A nanobody against Mesorhizobium nucleoside-diphosphate kinase

The starting design is a nanobody that sits on Mesorhizobium nucleoside-diphosphate kinase mainly through CDR2, CDR3 and aromatic framework residues. All structures and effects on binding described here are computed, not measured.

Target sequence: MNTVPRLTTKDYAILETMLDRCCGRGDPMEPLLRRKLGAALVRFREDIEADVVTLNSRVVFRVDDGAPLTRILVQGEIRALVGMTIPIGVPRGLSMLGHRAGDTVAVAKQDGSAEHLFIEAIAFQPEAAQRRVAHSHVAGRTGAPFLRLVSSSNIPVRPASIPPPAIARNGPDDDPGPSAA

Starting sequence: QVQLQESGGGLVQAGGSLRLSCAASGGTFRILAMAWFRQAPGKAREFAAGIFPIDDFTDYEDSVKGRFTISRDNAKNTMYLQMNSLKPEDTAVYYCAALTKKYRDEDNVGESLSYWGKGTQVTVSS

Predicted starting complex, target first:
């Protein structure tokens, strides 16, 4: 059973750009991009559910009941990091984008059969992590928790330009080095 | 601009051990993942081991599981690969790689960028 993908406004715009670059060129990714964009419900980044696969999320998934794999979904072509990343420009990455922990997505293989990716967990979602930082800094910051703002629809329209919740960082002023998350 | 510097390669007898290091420096960045890749003569570069700094989760190619251990030192911004029970088929140039994002990209709109070291030769004699 196919679930409806949920895309942030940023991820939606990135996929539109990818489609524009492959349109009319016979790229096998074109029909997959058209399908994803056509089906998606669009969310502001502040509103995306924490269990949704977004760009730069680290996802734990299984292929056809195999051992768990852990990958970061990335935009660019990063072939040399195949063991750590999965590009959204390949069928496995694109198919998982916008789906939730607990979903299974079907991915066509070269031989015409399908493999099934079970999305087991979202080990890290950037949007959720950003909300946690914003919450920890200000109890009284308005707008941040729920964007009583208003994406005026879940239809894929040109995203309204709204500012992210104001996040002022008055704590430590430097990055914490390589262990920073 | 992230720079990665590998060290610790060399010649070792089969069954021996080596420890590779990769120091990361430069610019303002957040490291999303670090990994070791290797390229044997005449073959494509392939993943060997990786680590995700946020929770120190590690992953390994099947051929090195149990023999290689990836780790990192937060204070030194350095990743390590401890290679034990080395075999001649481990002979390769070993590359450090990092997936980064600019630190303080508050809305996370920046594209992730990959960076590579120049590689260090590991040769395992029979």
């Amino acid at each position: 059973m196919n679930t409806v993908p949920r895309l942030t406004t940023k991820d939606y715009a990135i996929l539109e750009t990818m489609l524009d670059r492959c349109c009319g060129r016979g790229d096998p990714m074109e029909p997959l991009l058209r399908r994803k964009l056509g089906a998606a419900l669009v969310r502001f980044r502040e509103d995306i559910e924490a269990d949704v696969v977004t760009l730069n999320s680290r996802v734990v998934f299984r292929v056809d009941d195999g051992a768990p794999l852990t990958r970061i979904l990335v935009q660019g072509e990063i072939r040399a990091l195949v063991g750590m990343t999965i590009p959204i420009g390949v069928p496995r990455g694109l198919s998982m984008l916008g789906h939730r922990a607990g979903d299974t997505v079907a991915v066509a293989k070269q031989d015409g059969s399908a493999e099934h990716l079970f999305i087991e967990a979202i080990a890290f979602q950037p949007e959720a992590a950003q909300r946690r930082v914003a919450h920890s800094h200000v109890a009284g910051r308005t707008g941040a928790p729920f964007l009583r703002l208003v994406s005026s629809s879940n239809i894929p329209v040109r995203p309204a330009s709204i500012p992210p919740p104001a996040i002022a960082r008055n704590g430590p002023d430097d990055d914490p080095g390589p262990s920073a998350a | 601009q992230v720079q990665l510097q590998e060290s610790g390669g060399g010649l070792v007898q089969a069954g021996g051990s080596l420890r590779l290091s990769c120091a990361a420096s430069g610019g303002t960045f957040r490291i999303l993942a670090m990994a070791w890749f290797r390229q044997a003569p005449g073959k494509a570069r392939e993943f060997a081991a990786g680590i995700f700094p946020i929770d120190d989760f590690t992953d390994y190619e099947d051929s090195v599981k149990g023999r290689f251990t990836i780790s990192r030192d937060n204070a030194k911004n350095t990743m390590y690969l401890q290679m034990n029970s080395l075999k001649p088929e481990d002979t390769a140039v070993y590359y450090c790689a990092a997936l980064t994002k600019k630190y303080r990209d508050e809305d996370n709109v920046g594209e992730s960028l990959s960076y590579w070291g120049k590689g260090t030769q590991v040769t395992v004699s029979s």

Numbering runs sequentially along each chain, not by an antibody scheme, and residues are the binder's unless marked as the target's. F37, F47 and W116 cover the target stretch from A80 to M84. F52 lies across target R58, T70, I72 and M84, and D55 forms a salt bridge with target R58. In CDR3, L99 meets target V74, I78 and L81, while S112 hydrogen-bonds to target N56. Each candidate is compared with the parent sequence, the best design so far.

The first candidate is L32R+L113D. L32 grazes target I72, and L113 has no lasting contact. The pair is predicted to be advantageous and becomes the parent sequence. In a shifted pose, R32 hydrogen-bonds to the backbone of target N56, and D107 gains a salt bridge with target K10. These bonds may explain the gain, although neither change is tested alone.

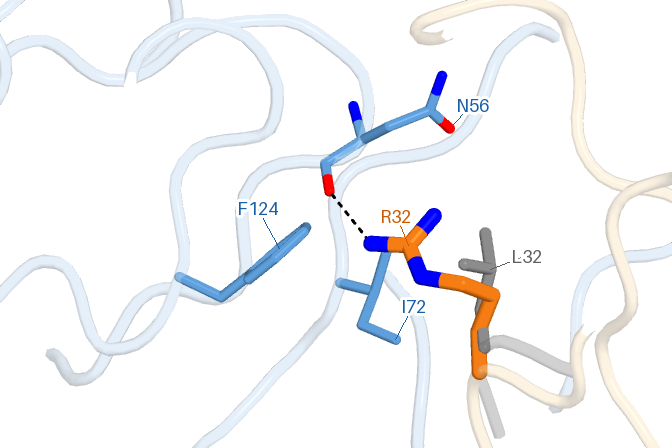
L32R near target N56, I72 and F124, with the old side chain gray, the new one orange and target residues blue. Only one of the repeated predictions is pictured each time, with dashes for its possible hydrogen bonds; only those that persist from model to model count as bonds in the text.

F52G+D113G removes the ring lying on target R58, T70, I72 and M84, along with a side chain that has no steady partner. It is predicted to be severely damaging. No reliable pose emerges, plausibly because the ring's packing is lost, though two glycines may also loosen the loops.

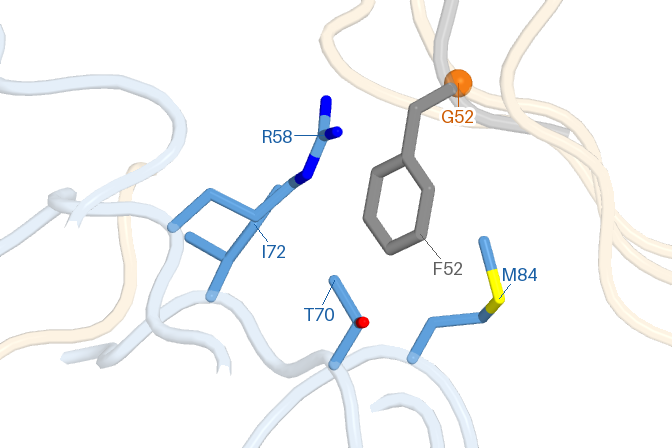
F52G laid onto the parent pose, with target R58, T70, I72 and M84.

E106D shortens a CDR3 acid that makes no consistent contact. The change is predicted to be tolerated, with little difference either way, and is not kept. D106 brushes target K10 and R45, while the pose moves and S112 loses its bond to target N56.

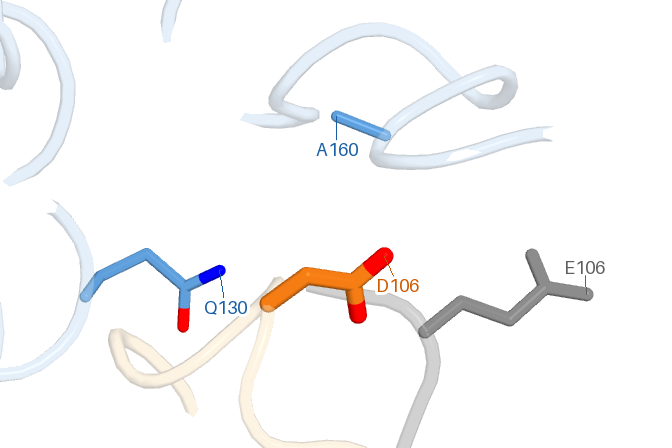
E106D with target Q130 and A160, the parent laid onto the new pose.

In F57E+G110Y, both original residues make light contact, F57 with target R58 and T70, and G110 with target N56. The result is predicted to be strongly damaging. Y110 packs against target N56, but E57 finds no partner, and the D107 salt bridge and S112 hydrogen bond disappear. The added bulk may displace CDR3.

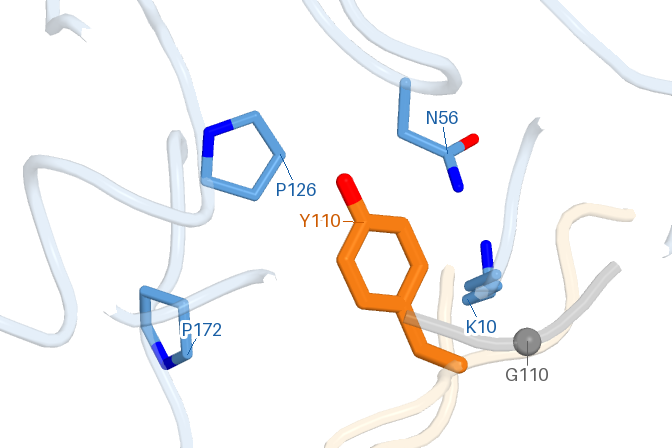
G110Y with target K10, N56, P126 and P172.

A98L enlarges a residue at the base of CDR3 that just reaches target L81. Alone, it is predicted to be highly damaging. Leucine gains no packing, and L99, D107 and S112 lose contacts with target I72, K10 and N56, respectively. A small residue here probably helps seat the loop.

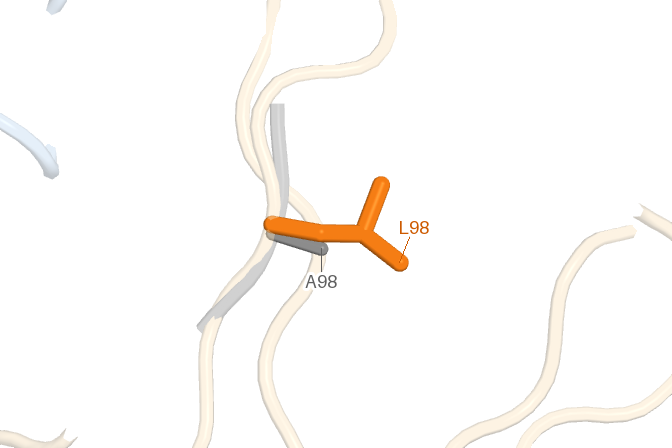
A98L, with the parent laid onto the new pose.

F57T+S112W replaces the ring skimming target R58 and T70 and the serine bonded to target N56. This candidate is predicted to be damaging. W112 keeps the bond and packs against target N56, I72 and V74, but R32, L99 and D107 each lose a contact as the binder moves. Those losses may outweigh the new packing.

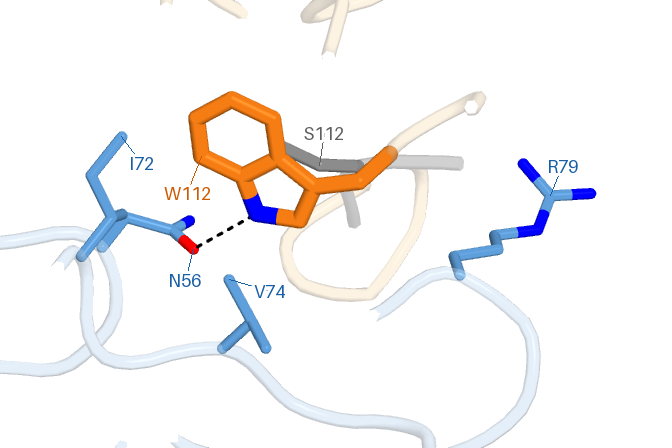
S112W with target N56, I72, V74 and R79.

D55L+G110S alters the acid paired with target R58 and the glycine beside target N56. Together they are predicted to be severely damaging, and the pose becomes uncertain. Leucine cannot form the salt bridge, a likely cost, though the serine may contribute.

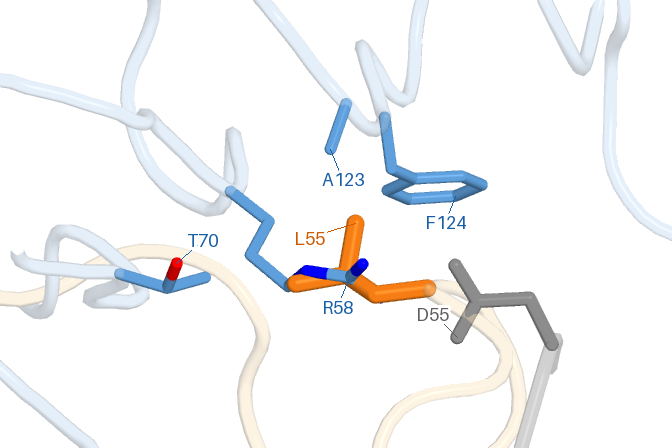
D55L laid onto the parent pose, with target R58, T70, A123 and F124.

Next is R32H+V109N, where R32 bonds to the backbone of target N56 and V109 rests on target K10. The combination is predicted to be strongly damaging and yields no dependable pose. Histidine may be too short for the bond, and asparagine too polar for valine's place.

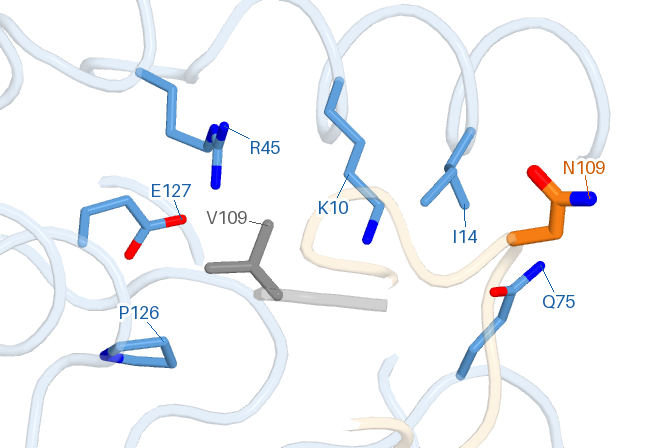
V109N laid onto the parent pose, with target K10, I14, R45, Q75, P126 and E127.

G50H+I51L changes adjacent CDR2 residues that lightly touch target M84. It is predicted to be highly damaging. The binder cannot be placed with confidence, perhaps because histidine needs room that glycine does not.

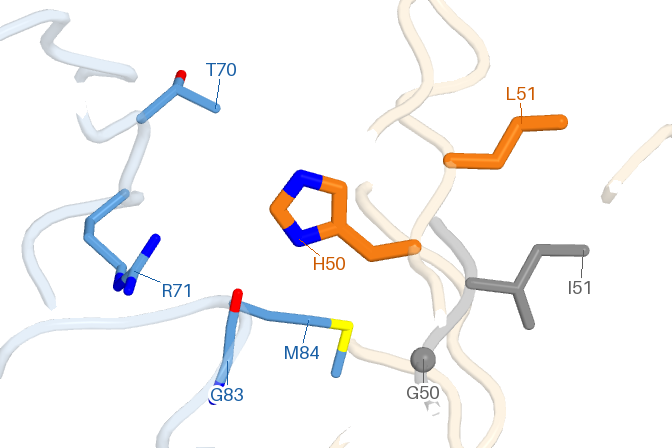
G50H+I51L with target T70, R71, G83 and M84.

In I54N+K101A, the isoleucine lies against target F124, while the CDR3 lysine has no stable contact. This pair is predicted to be advantageous and is carried forward. N54 still packs against target F124, and A35 and W116 gain packing on target M84 and L81, respectively. A polar side chain may suit the neighborhood of target R58, but its effect cannot be separated from that of K101A.

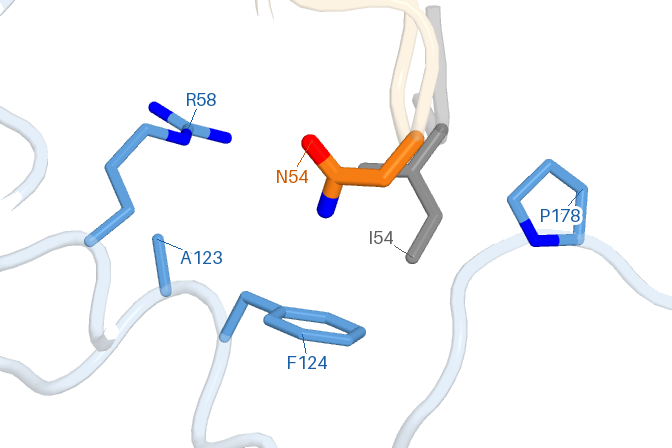
I54N with target R58, A123, F124 and P178.

F52L puts a smaller hydrophobic residue in place of the ring spanning target R58, T70, I72 and M84. The change is predicted to be severely damaging, leaving no trustworthy pose. Hydrophobicity alone seems insufficient, and these strands probably need a broad, flat ring.

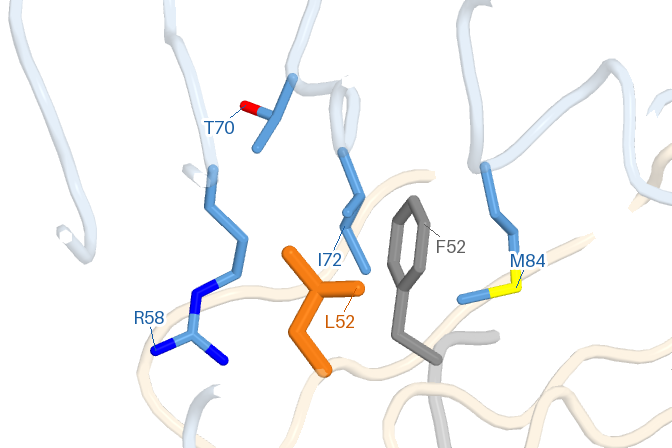
F52L with target R58, T70, I72 and M84.

A97K+G110R places long, positive side chains where small ones graze target L81 and N56, respectively. It is predicted to be strongly damaging. K97 packs against target L81, but N54 leaves target F124 and L99 leaves target I72 and V74. Accommodating the larger residues appears to cost existing packing.

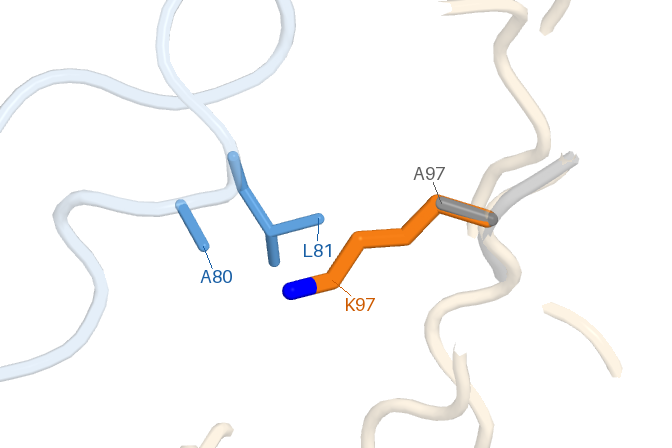
A97K with target A80 and L81, the parent laid onto the new pose.

R32Y+D113E lengthens a non-contacting acid and replaces R32, which now packs against target N56, I72 and F124 besides making its backbone bond. The candidate is predicted to be highly damaging. No convincing pose results, possibly because tyrosine cannot reproduce arginine's flexible reach.

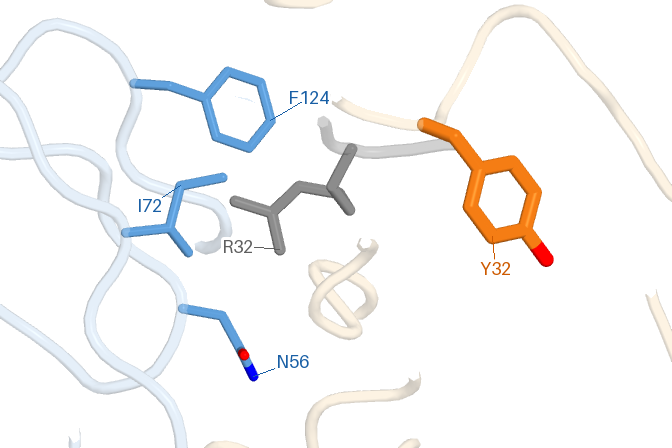
R32Y laid onto the parent pose, with target N56, I72 and F124.

R32F+D55E replaces the same arginine and extends the acid paired with target R58. This too is predicted to be severely damaging, with the pose unresolved. Phenylalanine's side chain cannot hydrogen-bond to target N56, though the longer acid may share the blame.

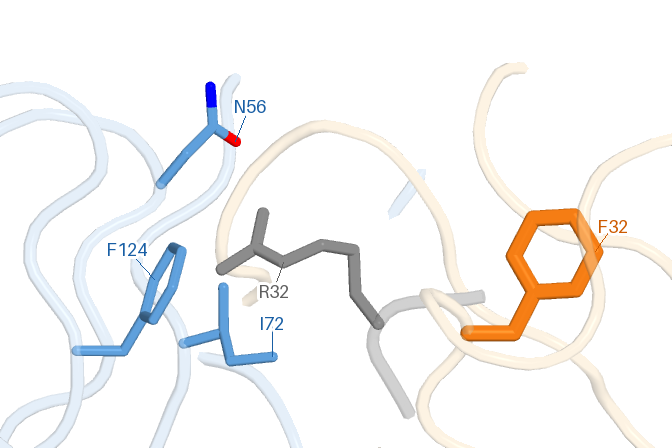
R32F laid onto the parent pose, with target N56, I72 and F124.

G50H returns alone, at the glycine bordering target M84. It is predicted to be strongly damaging. H50 packs against that methionine, but F47 loses it, L99 loses target V74, and G110 loses a backbone hydrogen bond to target N56. Histidine thus suffices for a large penalty, probably by wedging the surfaces apart.

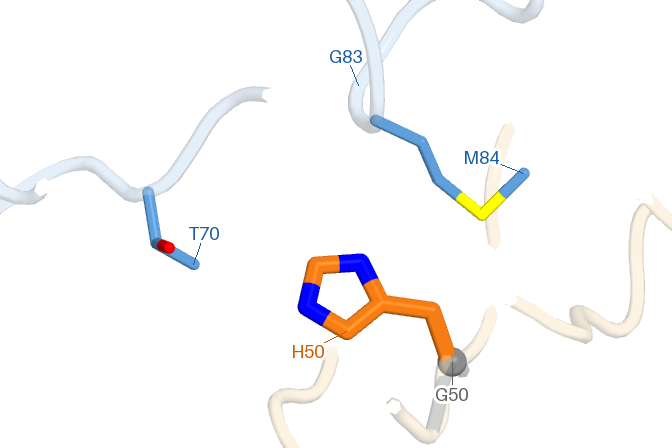
G50H with target T70, G83 and M84, the parent laid onto the new pose.

G50S+D55E combines a smaller addition beside target M84 with the longer acid opposite target R58. The pair is predicted to be highly damaging. S50 bonds to the backbone of target G83 and E55 keeps the salt bridge, yet F47, N54 and L99 lose packing on target M84, F124 and V74, respectively. Either enlargement could push the binder out of register.

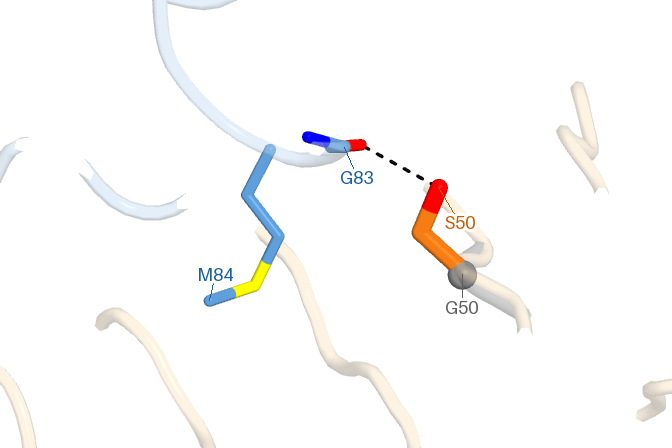
G50S with target G83 and M84, the parent laid onto the new pose.

N108L changes a CDR3 residue that has no persistent contact in the parent sequence. It is predicted to be advantageous and is kept. The pose shifts, and L108 packs against target A129 and Q130, with a backbone hydrogen bond to the latter. This hold on a helix apparently outweighs the packing that S114 and W116 lose on target L81.

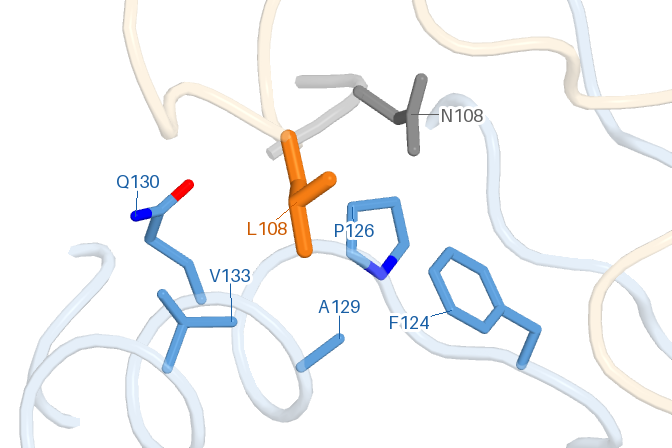
N108L with target F124, P126, A129, Q130 and V133.

The best design overall is L32R+I54N+K101A+N108L+L113D. It is predicted to be far better than the start, and its interface is modelled with confidence.

Final sequence: QVQLQESGGGLVQAGGSLRLSCAASGGTFRIRAMAWFRQAPGKAREFAAGIFPNDDFTDYEDSVKGRFTISRDNAKNTMYLQMNSLKPEDTAVYYCAALTAKYRDEDLVGESDSYWGKGTQVTVSS

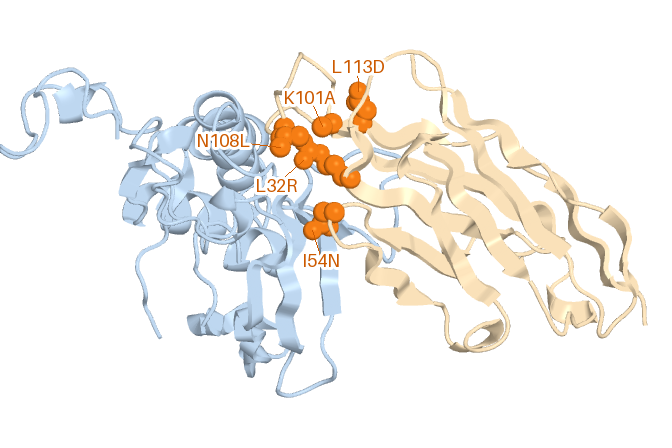
The final complex, with the target pale blue, the binder pale orange and side chains that differ from the start as orange spheres.

The predictions favor a hydrophobic center with polar anchors around it. The center needs the aromatic F52 across target R58, T70, I72 and M84, supported by the aliphatic L99 on target I72 and V74 and by the rings of F37 and F47 on the target loop from L81 to M84. Around it, the short acid D55 pairs with target R58, and the amide of N54 bonds to target R58 and the backbone of target A123. R32 and the small, polar S112 meet target N56. Against the target's helices, the acidic D107 pairs with target R45, while L108 and V109 supply nonpolar packing.

The predictions disfavor shrinking F52 or adding bulk at G50 or A98. Replacing R32, D55 or G110 also fares poorly, though only paired changes support this. A larger side chain that gains one contact here often costs several others, so the favored designs add contacts while keeping the central packing in place.